# Nanobody substitutions at the interface with FilI

The target is the methanogenesis regulatory histidine kinase FilI from Methanothrix harundinacea.

Target sequence: RDRLLSASAAASYSLLVNYDIDQIIIDVLQLLGEAVEADRAYIFENQTVDGEVLMSQRYEWTKGEVEPQINNPVLQSLPYHPDSSTFYEIISRGRPYVGLVKDLPESERAYLAPQGIVSILIVPIFVEDRLWGFIGFDDCHRERFWSNGEISVLQVAAGSIGGAFIR

Starting nanobody, numbered sequentially along the chain: DVQLVESGGGLVQPGGSLRLSCAASGFTFSRYHMGWFRQAPGKEREFIGAISSSGGHTQYEVSEKGRFTISRDNSKNTLYLQMNSLRPEDTAVYYCAASKYFTSYYEYDYWGQGTLVTVSS

Computed backbone of the complex, before any changes:
């Protein structure tokens, strides 16, 4: 717990004082990913095309030998499928999305299971009251539990990331 | 007709041990993740720990320092909490709860009525 609080504080400070946003975001993902002992940490950005919201992976950190997904074309311009999945509804209201992949609807398992994900946490990132995107954390080895305390600290970190994108 | 019924509470001296059970019925126990919570008089309910539906992963609140062990027997639809080295501050009503999600962030779907544990000399 203390490790996560320290990482969140360091991440927020780095986002405030540094100007190379792309490198800082990768450093922040590493700090947070290591603190929660995740296998991957990543950021997706939303875009709207013809009235449809699409998500694309922009940044990634991976632990050791975990297979990176940053160059996976399936994770670019990916629709949320709101008719068959509650994912967009949950995160667009500011709520974290959390669970074991085996417990999730088929539409979401289809994208998550091939990546080797066992447990996932998604925290939305808002910029000027709009869902800009989200930060995500994967455990690829264990049925990992996500506590309310961890999620709450990561929600604060997501706010700091959103603030950095405004600048 | 979902029921979670805790048992095994009672009076125990400091340093003692107690094993709580939670009997589940009315739902598919093996598909639910289970958690233990407690509420001391005048305090908010607090999370103790959780165990995944398969029993393959357990998570404990750090403050317990290895004194508590959660286990489950899916063949008996029963969840357990073994409590060792009990202290007066462990005095509380203990609740089991079931959730479709393995997290303490969401509200749990089903709750027991609780069993009282009193630690006093």

All structures and binding outcomes here are computed predictions, and none has been measured.

## CDR2 beside target K102

The predicted verdict on S53E is reduced binding relative to the starting design, which remains the running best. Binder S53 hydrogen-bonds to target K102, and glutamate turns this into a salt bridge while bringing negative charge close to target E143. Binder S52 and S54 lose their hydrogen bonds to E143, and binder H33 loses contact with target L100. These costs may outweigh the new charge pair.

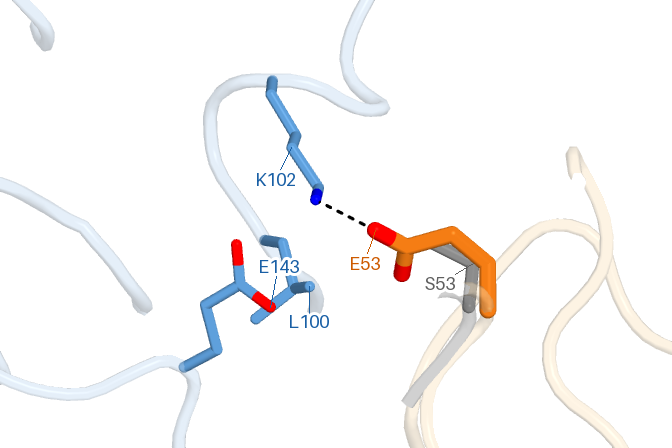
S53E with target L100, K102 and E143, showing the old side chain in gray, the new one in orange and target residues in blue. These views use one predicted model apiece and draw its polar contacts as dashes; the description keeps to bonds found in a majority of the models.

## Small side chains against target V98 and F145

Binding is modelled for T103K, which hurts it severely. In CDR3, binder T103 rests against target V98 and hydrogen-bonds to the backbone of target W146. The lysine candidate cannot be placed reliably, so its contacts are unknown. A long, charged side chain probably cannot reproduce threonine's compact pairing of methyl and hydroxyl.

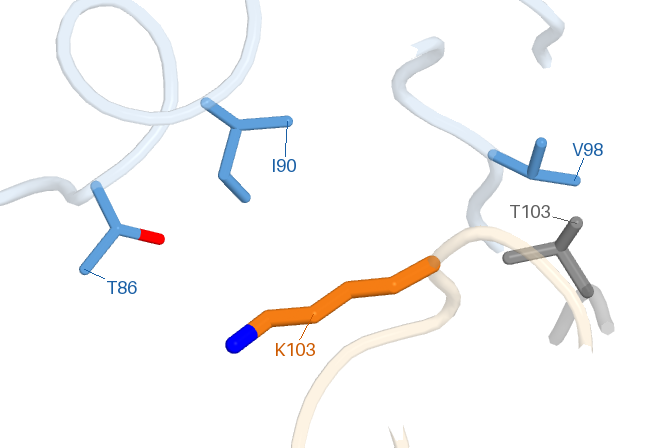
T103K, with the old binder overlaid on the new pose and target T86, I90 and V98 drawn.

The A50D variant is expected to lose much of its affinity for the target. Binder A50, in CDR2, lies against target F145, as does binder framework residue F47. With aspartate, no dependable binding arrangement emerges. A likely reason is the cost of burying a carboxylate against a nonpolar ring.

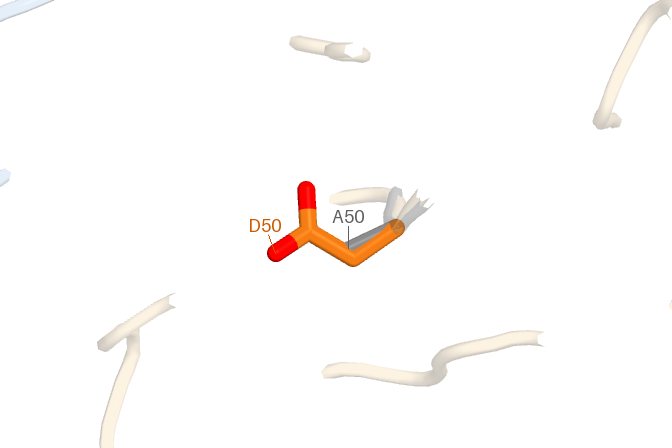
A50D, with the old binder overlaid on the new pose and no target residue near enough to draw.

## The charged patch at target K102, D103 and E143

Here is the deal with S53D: it is predicted to bind the target better, and it becomes the running best. The hydrogen bond to target K102 becomes a salt bridge, although the new charge sits near target D103 and E143. Binder H33, S52 and S54 lose the same contacts as with glutamate, so the contacts alone do not explain the opposite outcomes. Perhaps the shorter aspartate meets K102 with better geometry or gives up less flexibility.

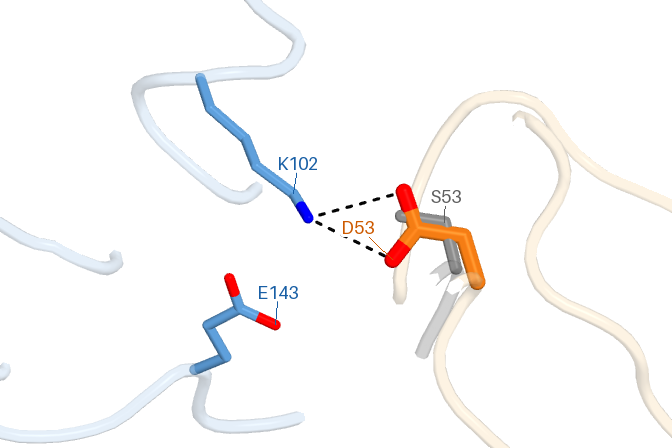
S53D with target K102 and E143.

## CDR3 along the target backbone, with CDR2 alongside

The S104N+Y106L candidate is built from the running best and is predicted to be a far weaker binder. Binder S104 touches target F145 and hydrogen-bonds with the backbone at W146 and N148. Binder Y106 lies against target R95 and V98 and hydrogen-bonds to the backbone at P96 and V98. The candidate's placement is uncertain. Leucine lacks tyrosine's ring and hydroxyl, but either substitution could be responsible.

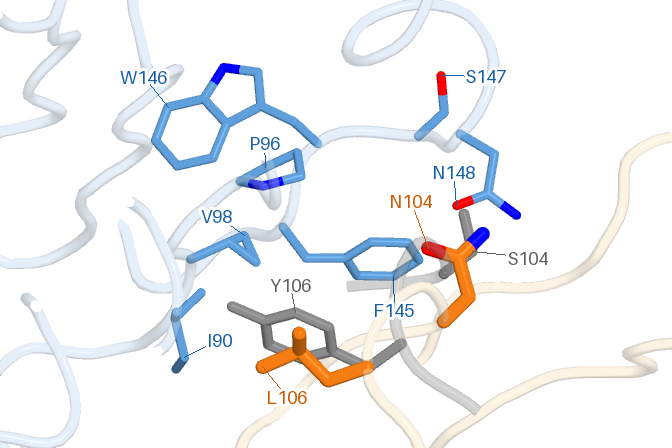
S104N+Y106L with target P96, V98, F145, W146 and N148 among the residues drawn.

The computed verdict on S104N+Y106I is greatly reduced binding. Again there is no trustworthy pose from which to read new contacts. Isoleucine, like leucine, offers no side-chain hydrogen bond to the target backbone. Both candidates share S104N, however, so neither isolates the effect of losing binder Y106.

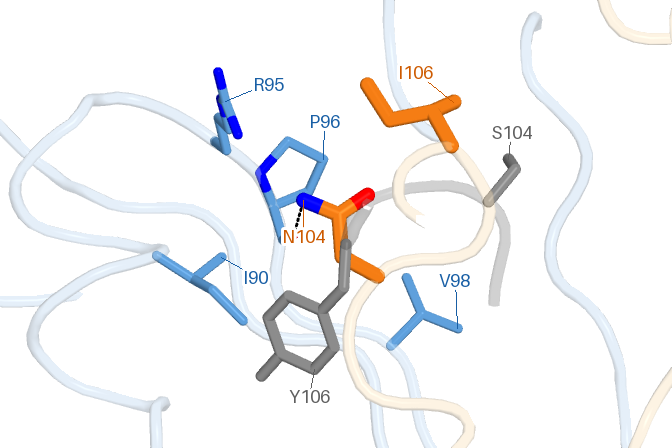
S104N+Y106I, with the old binder overlaid on the new pose and target I90, R95, P96 and V98 drawn.

Binding is evaluated for Q59Y+S104D, which helps in the prediction, and both substitutions enter the running best. In CDR2, binder Y59 keeps glutamine's contact with target F145 and also reaches S147. Binder D104 still touches F145 and hydrogen-bonds to the target N148 backbone. It adds packing against target S147 and N148, while the backbone-to-backbone bond with W146 disappears. Fuller coverage of this loop may explain the gain, though neither substitution can take the credit alone.

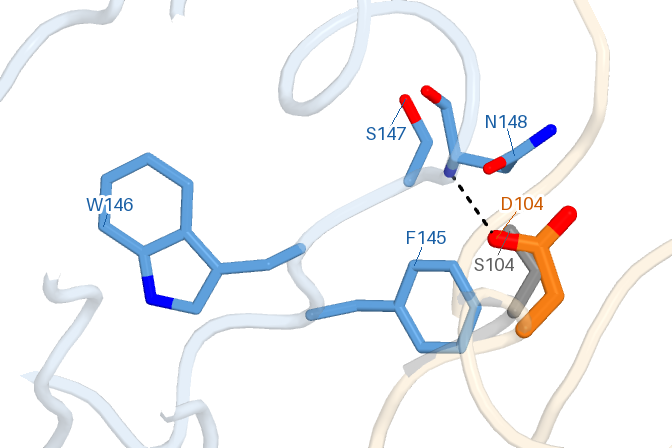
S104D with target F145, W146, S147 and N148.

The D104I variant is expected to lose a great deal of affinity. Isoleucine still touches target F145 and N148, but gives up the S147 contact and the hydrogen bond to the N148 backbone. Binder A50, Y59 and F102 also lose contact with target F145, S147 and R144, respectively. New contacts from binder H33 to target D103, and from binder Y105 to target R95 and V98, do not compensate. This suggests that position 104 needs a compact polar group suited to the N148 backbone.

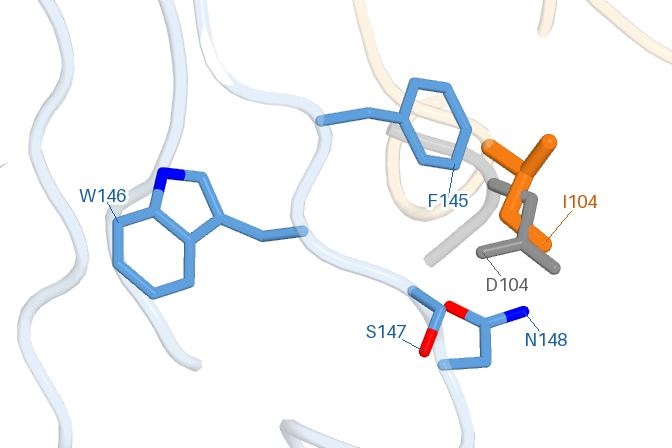
D104I with target F145, W146, S147 and N148.

## CDR3 between target P96 and I151

The story with Y105W is that it binds far worse in the prediction. Binder Y105 nestles against target loop residue P96 and helix residues N148 and I151. With tryptophan, the complex has no reliable geometry. The larger ring system may simply not fit there.

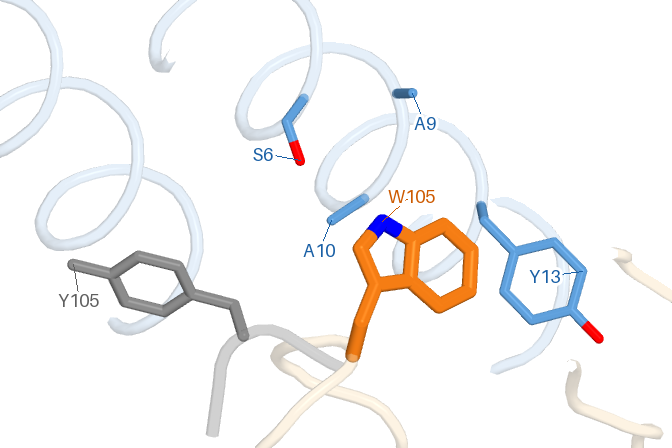
Y105W, with the old binder overlaid on the new pose and target S6, A9, A10 and Y13 drawn.

The Y105I candidate, also built from the running best, is modelled as much the weaker binder. Its placement is likewise unresolved. A shorter, branched side chain may fail to span target P96, N148 and I151 as tyrosine does. Together, these candidates suggest that neither aromatic character nor hydrophobicity is enough without tyrosine's shape or hydroxyl.

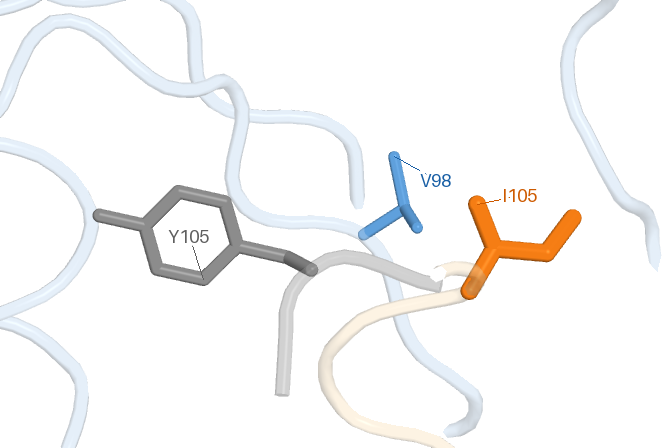
Y105I, with the old binder overlaid on the new pose and target V98 drawn.

## CDR2 and CDR3 around target E143

The predicted verdict on H57S+F102W is improved binding, and the pair joins the running best. Where binder H57 leans on target E143, serine hydrogen-bonds to it. Binder W102 retains phenylalanine's contacts with target L100, E143 and F145, drops R144, and gains a hydrogen bond to the E143 backbone, presumably through its indole NH. Binder D53 also no longer sits near the charge of E143. Better polar pairing plausibly helps, but the two substitutions' contributions cannot be separated.

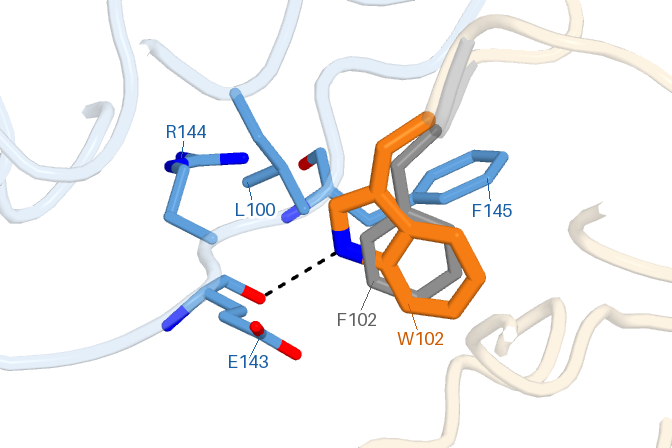
F102W with target L100, E143, R144 and F145.

Binding is computed for W102R, which hurts it badly. No credible pose remains to compare with tryptophan's contacts. Arginine could in principle pair with target E143, but it is probably a poor cover for nonpolar target L100 and F145, which both phenylalanine and tryptophan contact.

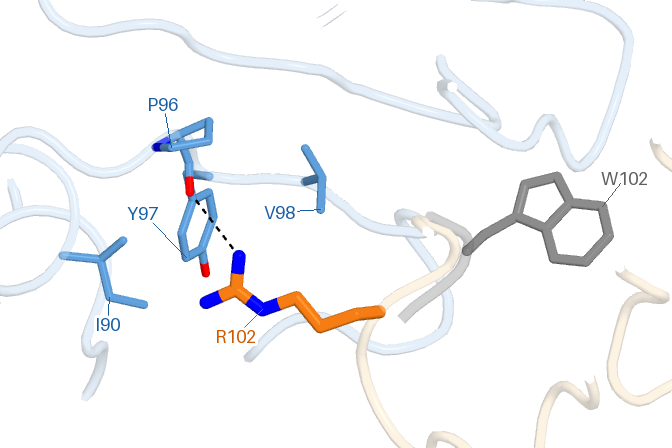
W102R, with the old binder overlaid on the new pose and target I90, P96, Y97 and V98 drawn.

## CDR1 and CDR3 along target R95 to D103

The H33Y+Y106E variant is expected to lose affinity. In CDR1, binder Y33 keeps histidine's hydrogen bond to target D103 and adds packing against L100 and D103. Binder E106 forms a salt bridge with target R95, but sacrifices tyrosine's packing and its bonds to the P96 and V98 backbone. Binder Y59 and D104 also lose contact with target S147, and binder W102 stops packing against target E143. The losses at position 106 may dominate, though H33Y is not tested alone.

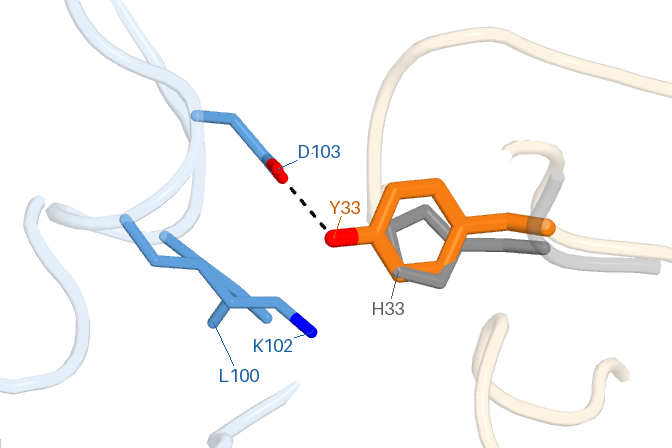
H33Y with target L100, K102 and D103.

Here is how Y106Q fares: it is predicted to bind worse than the running best. Glutamine only grazes target R95, P96 and V98, without tyrosine's backbone hydrogen bonds. A new salt bridge between binder E61 and target R1 does not make up the difference. This lone substitution supports the inference that tyrosine's ring and hydroxyl suit this stretch.

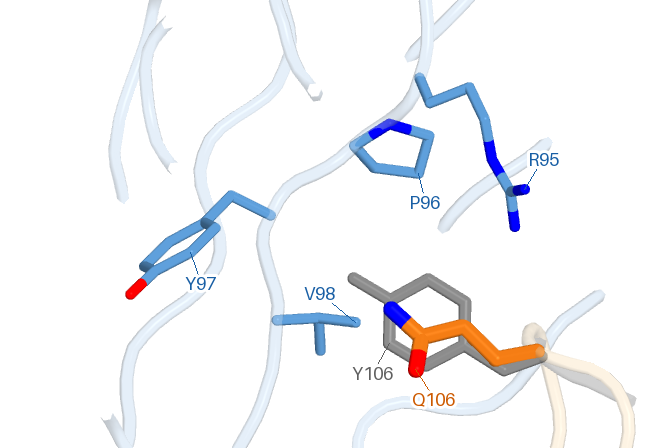
Y106Q with target R95, P96, Y97 and V98.

## The whole interface

The best design overall carries S53D+H57S+Q59Y+F102W+S104D. It is predicted to bind far better than the start, with a confidently modelled interface.

Final sequence: DVQLVESGGGLVQPGGSLRLSCAASGFTFSRYHMGWFRQAPGKEREFIGAISDSGGSTYYEVSEKGRFTISRDNSKNTLYLQMNSLRPEDTAVYYCAASKYWTDYYEYDYWGQGTLVTVSS

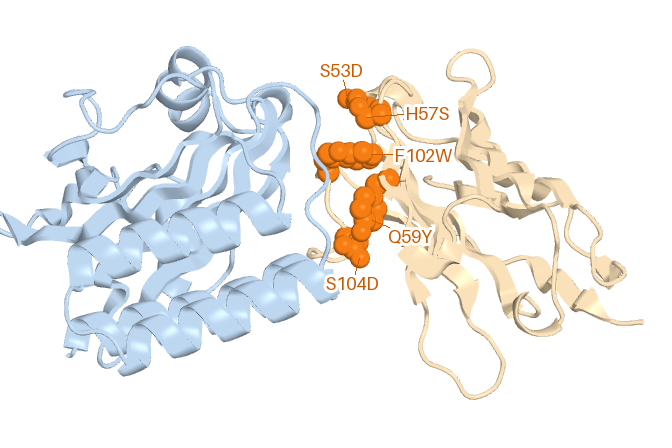
The final complex, with the target in pale blue, the binder in pale orange and side chains that differ from the start as orange spheres.

The predictions favor a binder whose CDR3, from position 102 to 106, combines close packing with hydrogen bonds to the target backbone. They favor an aromatic residue at 102, threonine at 103, a small polar residue at 104, and tyrosines at 105 and 106. In the final model, binder Y105 also hydrogen-bonds to target Q155. Binder W102 is favored together with S57, and D104 together with Y59.

Around this core, the preferred design surrounds target F145 with binder F47, Y59 and a small A50, meets target K102 with aspartate at 53, and keeps binder H33 bonded to target D103. The predictions disfavor glutamate at 53, aspartate at 50, long positive side chains at 102 or 103, isoleucine at 104, and every candidate tried that replaces Y105 or Y106.